Side-chain edits to a nanobody against a bacterial 5-formyltetrahydrofolate cyclo-ligase

The site on this bacterial 5-formyltetrahydrofolate cyclo-ligase posed a problem of mixed chemistry. Hydrophobic side chains lay among arginines and other polar groups, so a binder had to cover greasy surface without stranding charges or hydrogen-bonding partners. All structures and outcomes here came from a prediction model, and real binding may differ.

Target sequence: MSPSFKDNLTQNLPASEWSGRHTAKDALRTQVWATLKAQKAVRRDPFGHIPDFLGADLAAQRLAALPAWQQAQVIKCNPDSPQKPVRLQALQDGKTLYMAVPRLTRQQCFVELKAAALAAQGISLETAATLRNALIYGRPISFDEMEPINLVVVGCVAVNPDGGRTGKGAGFADLELGMMAQFGLVKPQTPIVTTVHSLQVIASDPLPMQPHDWPLDWIATPDAVIATQTRYARPQGLDWHSIQPEQYQKIPILRSLRPASDSAES

Starting nanobody sequence: QVQLVESGGGLVQAGGSLRLSCAASGSISSSTRYGWYRQAPGKQRDFLAVISSFGFTDYADSVKGRFTISRDNAKNTAYLQMNSLKVEDTAVYYCAARNYYNPNTIYWGQGTQVTVSS

Modelled complex:
Amino acid sequence: MSPSFKDNLTQNLPASEWSGRHTAKDALRTQVWATLKAQKAVRRDPFGHIPDFLGADLAAQRLAALPAWQQAQVIKCNPDSPQKPVRLQALQDGKTLYMAVPRLTRQQCFVELKAAALAAQGISLETAATLRNALIYGRPISFDEMEPINLVVVGCVAVNPDGGRTGKGAGFADLELGMMAQFGLVKPQTPIVTTVHSLQVIASDPLPMQPHDWPLDWIATPDAVIATQTRYARPQGLDWHSIQPEQYQKIPILRSLRPASDSAES
Amino acid sequence: QVQLVESGGGLVQAGGSLRLSCAASGSISSSTRYGWYRQAPGKQRDFLAVISSFGFTDYADSVKGRFTISRDNAKNTAYLQMNSLKVEDTAVYYCAARNYYNPNTIYWGQGTQVTVSS
């Protein structure tokens, strides 16, 4: 029996076993999820997820109007539901789209989506922009086969106008970015952007940023675009000493990328 | 230059179960995507199920919950487990294969008859 697709994406490890867990980030995520639910700003219960916020298509339109988006030929975008309109826009604009998948992190890393290849298969762009169909119809691709990425879209639960961000707590986006930097696919100048609801933008500085956390350059909401002018330092690659055992368990490709000298010393 | 051979068809009583196999040979890779289709007399070929090279699946609404597609990459074989069969499931069942690098090319099997009796 195959596990349900949702069960495989959400990871079942208790948060208390994650030794890199940050209590202030957990509290902030809980507050943002509760606010979104109370204000009826989401299509479904947001707890534990990148929120499926109302107006995600409008946020994608604002993102697509940025010069950085218009100049980009290669986009990497997260698989979460609120970024479906972003994935759709990338395909409609004729860009090469990379999307990471959790099951691929155990074996392989990404799928590649191109409008021409999807048309050859008889698959509409709207269909292919969904997580399930991207995983079925996209071309499997590894880090060493990917083209350099011109713009990265990440999923967020909370952001601040200075470019701080947190995801849903497992750290996958930051690890993906670190790996992409290690392969030379993401450069220091490569824009890192997101789409969120306006209620996910935190006006205060309670959002902690650790050295391995990747900041945002642009935040698009249904109502506005924020140029963060971030002063947060961007990580240069993976810090192998900070990678936790739980992350190796959740992200198998990390084991294959791990420097060999660590295993030889034991 | 892919050949697909279906097996496991036959006569089965309504409510019963049947397992179809699709053995692939020739220029097969682990990047191959398999699908199952069926065609009743006088009707068009209908999509039933697809399984990606990664193991992700999708189903036609008419068979969701009753049919399960699977694959064994070591044997280059796809399977269709069919449960709670209905007379309406009577058809010739076809396996299809496609790779992601040449998406216009679909390889078809010869088909296997499934007959569901009341």

Residues were numbered sequentially along each chain, not by an antibody scheme. Each round edited the template, meaning the best design so far, and was compared with it. Edited residues always belonged to the binder.

Round 1. Phe56Asp was predicted to be unfavorable for binding. In CDR2, Phe56 had rested against target Leu135, whereas the aspartate variant could not be placed reliably on the target. A small charged group was probably a poor substitute for a ring on hydrophobic surface. The starting design remained the template.

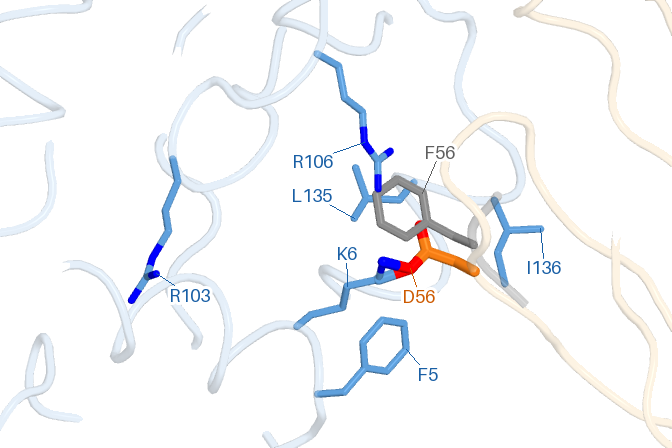
Phe56Asp near target Arg106, Leu135 and Ile136, with the old side chain in gray, the new one in orange and target residues in blue. Each close-up shows one of several predicted models, with close polar atoms joined by dashes; the text goes by what most predictions agree on, which may be fewer bonds.

Round 2. Arg33Leu with Phe54Leu gave a large gain in predicted binding over the template. In CDR1, Arg33 had hydrogen-bonded to target Gln121 and lain against Ile136 and Tyr137, and of these leucine kept only Tyr137. In CDR2, Phe54 had contacted target Val111 and Pro140. Leu54 kept Pro140 and added a backbone hydrogen bond with Arg106. The smaller residue may have let CDR2 settle better, although the two edits were not separated. Both were carried forward.

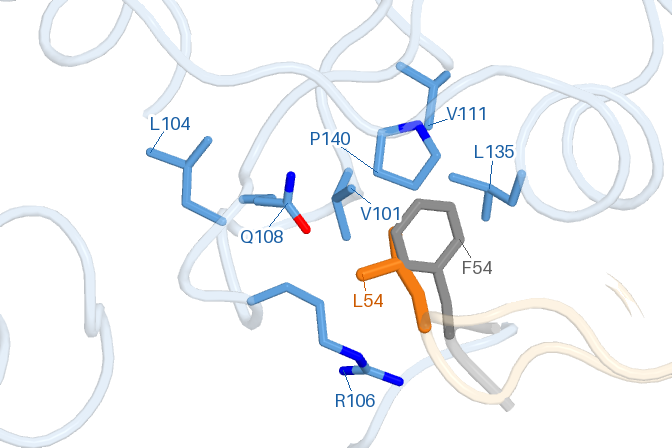
Phe54Leu among target Arg106, Val111 and Pro140.

Round 3. For modelled binding, Tyr101Phe was neutral. Either ring at this CDR3 position lay against target Arg139, which suggested that the hydroxyl added little in this template. Tyr101 was retained.

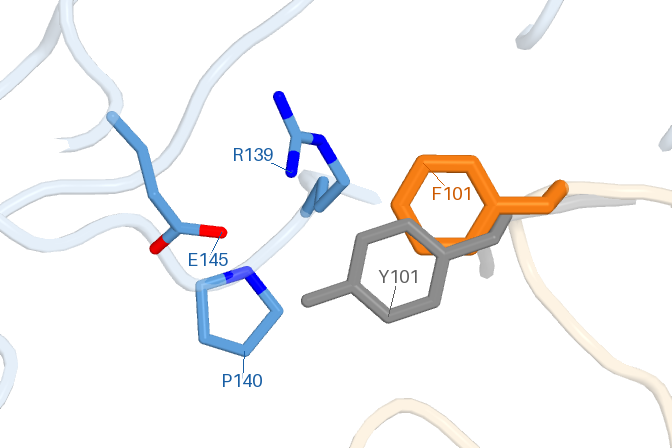
Tyr101Phe beside target Arg139, Pro140 and Glu145.

Round 4. Arg98Val left the nanobody a weaker binder in the prediction. Valine still touched target Gln121, as arginine had, but elsewhere in CDR3 Tyr101 lost its contact with target Arg139. The long arginine may have helped hold the loop in shape in a way that a short, branched residue could not. The edit was dropped.

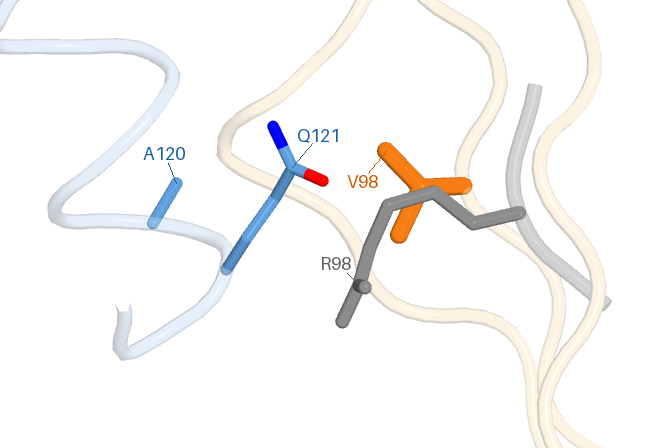
Arg98Val beside target Ala120 and Gln121.

Round 5. Thr57Ser was computed to be favorable for binding. This CDR2 threonine had only grazed target Arg132 and Ile136, while serine formed a backbone hydrogen bond with Arg132. Removing the methyl group perhaps allowed a closer approach to the target helix. Ser57 entered the template.

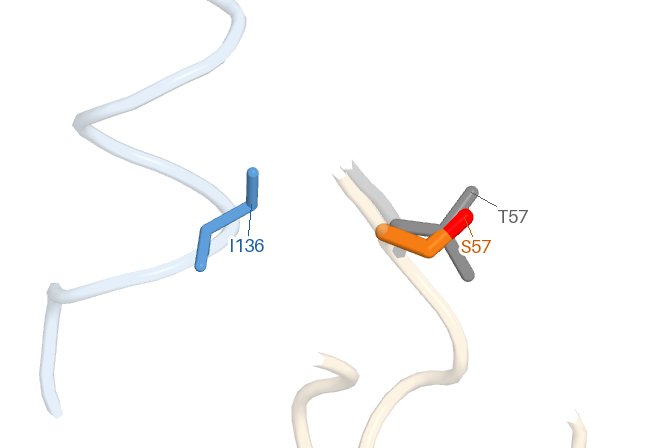
Thr57Ser near target Ile136.

Round 6. Leu33Arg with Ser52Gly produced a gain in predicted binding relative to the template. The restored arginine covered target Ile136 and Tyr137, as leucine had in this template, and also recovered the hydrogen bond to Gln121. Its long aliphatic stem and polar tip seemed suited to doing both jobs. Gly52 in CDR2 gave up most of serine's contact with Ile136, and its own contribution could not be separated. Both edits were kept.

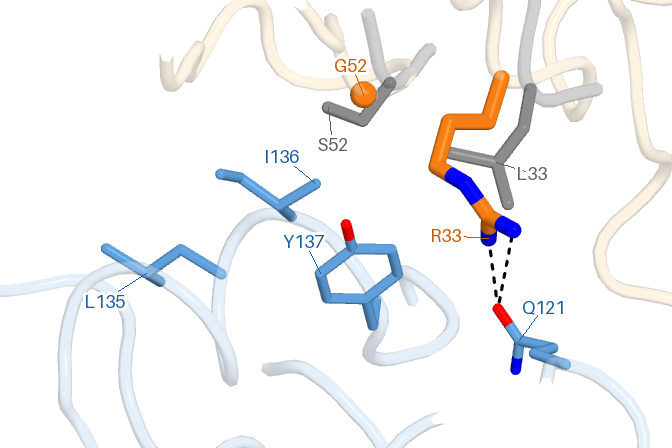
Leu33Arg and Ser52Gly around target Gln121, Ile136 and Tyr137.

Round 7. For predicted binding, Ser53Gly with Asn104Ser was neutral. Before and after, position 53 in CDR2 only brushed target Pro140, and position 104 in CDR3 only brushed Ala120. Binder Val50 lost contact with target Tyr137, and Tyr101 lost its packing and hydrogen bond with Arg139, apparently at no net cost. The template stayed as it was.

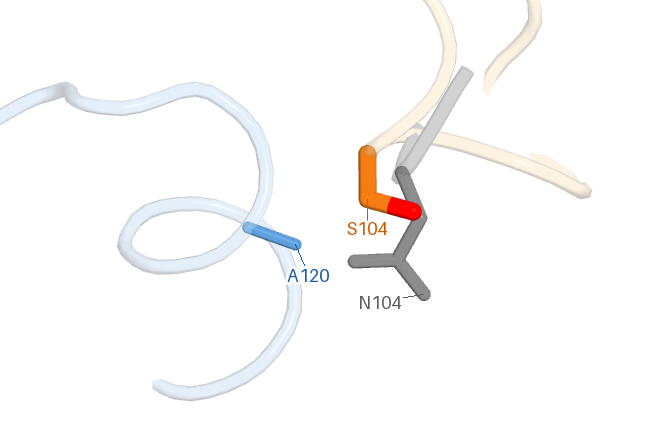
Asn104Ser near target Ala120.

Round 8. Asp58Tyr with Arg98Asn left the nanobody a much weaker binder by prediction. Asp58, in CDR2, had lain against target Arg132, while Arg98 had contacted Gln121 and hydrogen-bonded to the backbone of Ala120. The variant had no dependable bound arrangement. Removing an acid beside a target arginine and shortening residue 98 were both plausible causes, the latter consistent with round 4. Neither edit was kept.

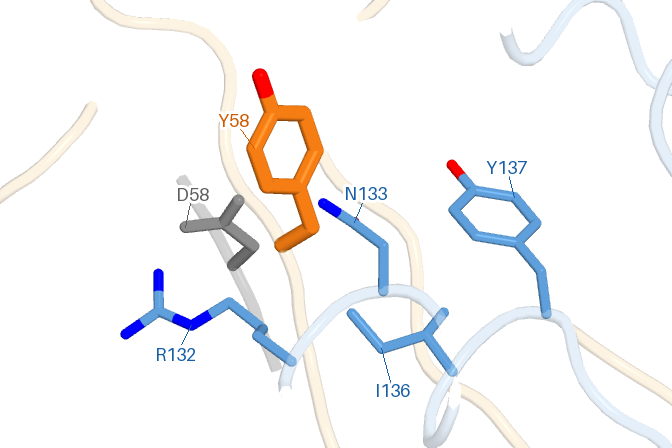
Asp58Tyr near target Arg132, Asn133 and Ile136.

Round 9. Ile51Tyr with Pro103Gln was predicted to be strongly unfavorable for binding. Neither residue at CDR2 position 51 touched the target consistently. In CDR3, Pro103 had sat against target Ala117, Ala120 and Gln121, and glutamine kept only the alanines. Binder Phe56 also lost target Val101, and Tyr101 lost its hydrogen bond to Glu145. A bulky tyrosine could have disturbed the nanobody's own packing, or losing proline could have loosened CDR3. The template was unchanged.

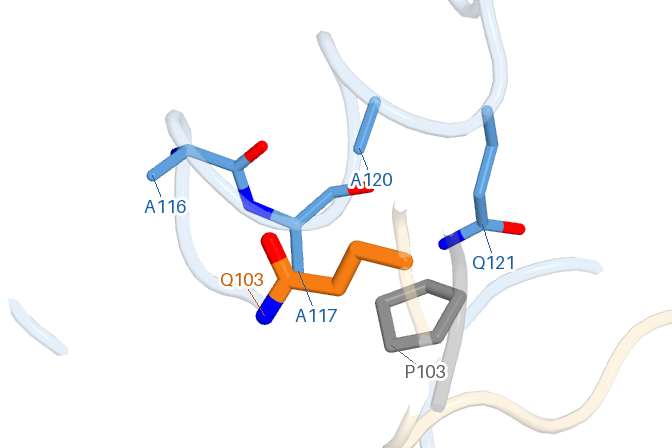
Pro103Gln against target Ala117, Ala120 and Gln121.

Round 10. Leu54Phe with Phe56Trp brought a large loss in modelled binding relative to the template. Phe54 kept leucine's contacts with target Arg106 and Pro140, including the backbone hydrogen bond, and added Val101, Val111 and Leu135. Trp56 retained Leu135 but left Leu9, Val101 and Arg106 for Arg132 and Ile136. In CDR3, Tyr100 lost target Tyr137 and Tyr101 lost Arg139. Two enlarged neighbors may have crowded each other and shifted the rest of the interface. Both were discarded.

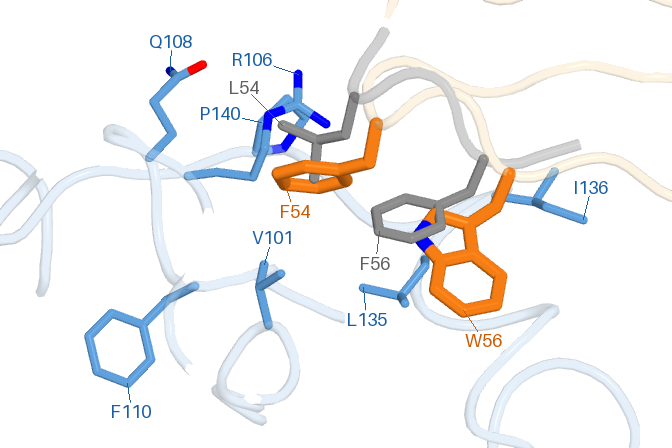
Leu54Phe and Phe56Trp among target Val101, Arg106, Leu135, Ile136 and Pro140.

Round 11. For computed binding, Ser53Pro with Pro103Lys was detrimental. Pro53 met target Pro140 more fully than serine had, but Lys103 gave up Ala117 and Gln121 and merely skimmed Ala120. The nanobody shifted on the target. Binder Arg98 gained a hydrogen bond to the Gln121 backbone and Tyr100 reached Ala117, but Tyr100 lost Tyr137, Pro140 and its hydrogen bond to the Ile136 backbone. As in round 9, a flexible chain may have fitted the helix less well than proline, though neither round isolated that change. The template stood.

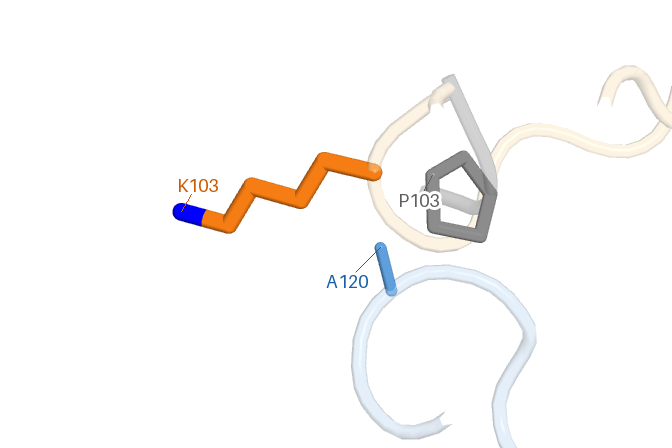
Pro103Lys near target Ala120, with the old binder laid onto the new pose.

Round 12. Ser53Thr with Gly55Ala made the nanobody a far weaker binder in the model. Residue 53 still only grazed target Pro140, and residue 55 had no stable target contact in either form. Binder Tyr101 lost its hydrogen bond to target Glu145, but the contacts hardly explained so large a loss. Possibly the CDR2 turn needed a backbone geometry that glycine adopts more easily. The edits were dropped.

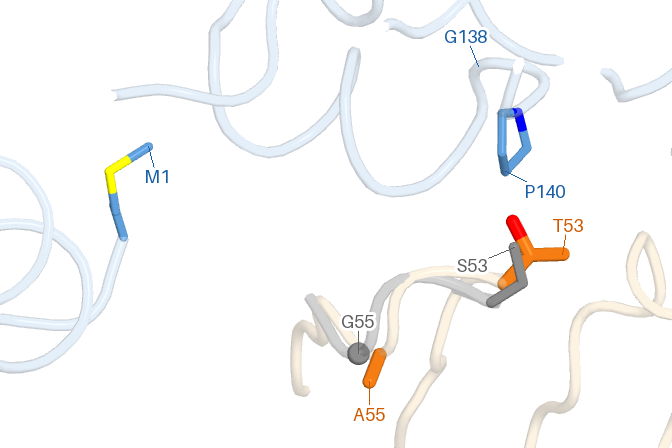
Ser53Thr and Gly55Ala near target Met1, Gly138 and Pro140.

Round 13. Ser29Gly with Asn104Asp was expected to be favorable for binding. Position 29 in CDR1 had no lasting target contact before or after, and Asp104 only brushed target Ala120, as asparagine had. The contacts did not account for the gain, and neither edit could be credited alone. Both joined the template.

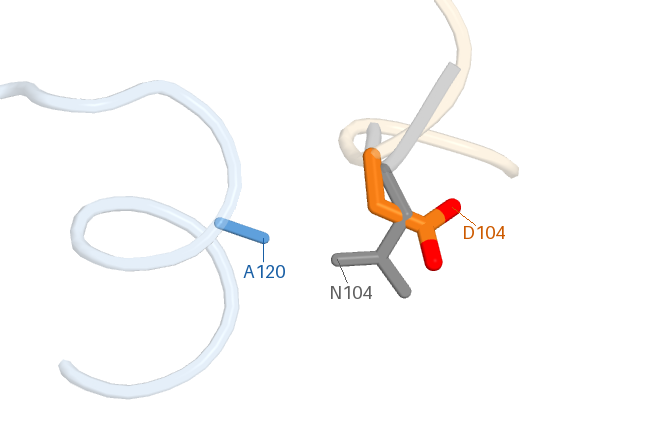
Asn104Asp near target Ala120.

Round 14. Arg33Tyr with Tyr100Phe resulted in a large loss of predicted binding relative to the template. Tyr33 still hydrogen-bonded to target Gln121 and touched Tyr137, but no longer covered Ile136. Phe100 kept the contacts along target Tyr137 to Pro140 but, lacking a hydroxyl, lost the hydrogen bond to the Ile136 backbone. Binder Tyr101 also lost its bond to Glu145, and Pro103 lost Ala117 and Gln121. Both edits loosened the hold on Ile136, which may have unseated CDR3. Neither was kept.

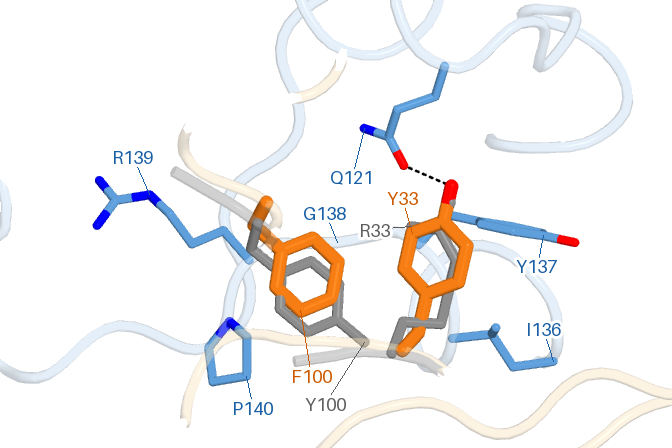
Tyr100Phe and Arg33Tyr around target Gln121, Ile136, Tyr137 and Arg139.

The best design was the template from round 13, carrying Ser29Gly, Ser52Gly, Phe54Leu, Thr57Ser and Asn104Asp. It had a confidently modelled interface and was predicted to bind far better than the starting nanobody.

Final nanobody sequence: QVQLVESGGGLVQAGGSLRLSCAASGSIGSSTRYGWYRQAPGKQRDFLAVIGSLGFSDYADSVKGRFTISRDNAKNTAYLQMNSLKVEDTAVYYCAARNYYNPDTIYWGQGTQVTVSS

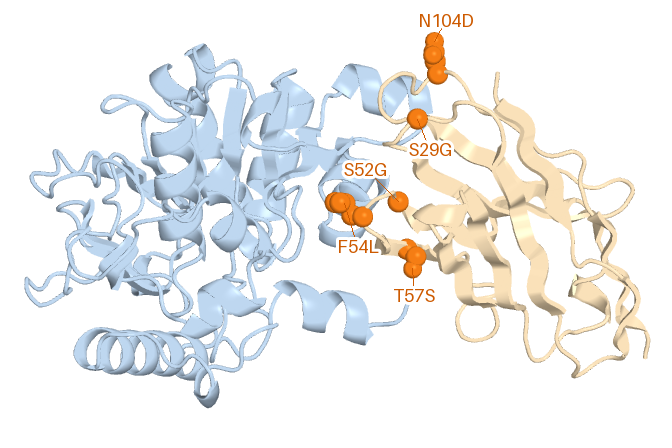
The final complex, with the target in pale blue, the binder in pale orange and side chains that differ from the start as orange spheres.

For this target, the predictions favored hydrophobic cover of moderate size from CDR2, with polar contacts around it. Binder Phe56 lay against target Phe5, Leu9, Val101, Arg106 and Leu135, and Leu54 against Arg106 and Pro140. Binder Val50 and Arg33 covered target Ile136 and Tyr137, with Arg33 also hydrogen-bonding to Gln121. Binder Asp58 formed a salt bridge with target Arg132, although framework Lys64 left a like charge near that arginine. Serine was preferred to threonine at 57, though its hydrogen bond was not evident in the final model.

In CDR3, the predictions favored the long Arg98 and compact Pro103 against the target helix bearing Gln121, and Tyr100 with its hydroxyl available to the Ile136 backbone. Position 101 suited an aromatic ring on target Arg139, and phenylalanine had served as well as tyrosine in an earlier template. The clearest edits to avoid were aspartate at 56 and valine at 98. On the less certain evidence of paired edits, the predictions also disfavored enlarging 54 and 56 together, adding bulk at 51 or 55, and replacing Asp58, Tyr100 or Pro103.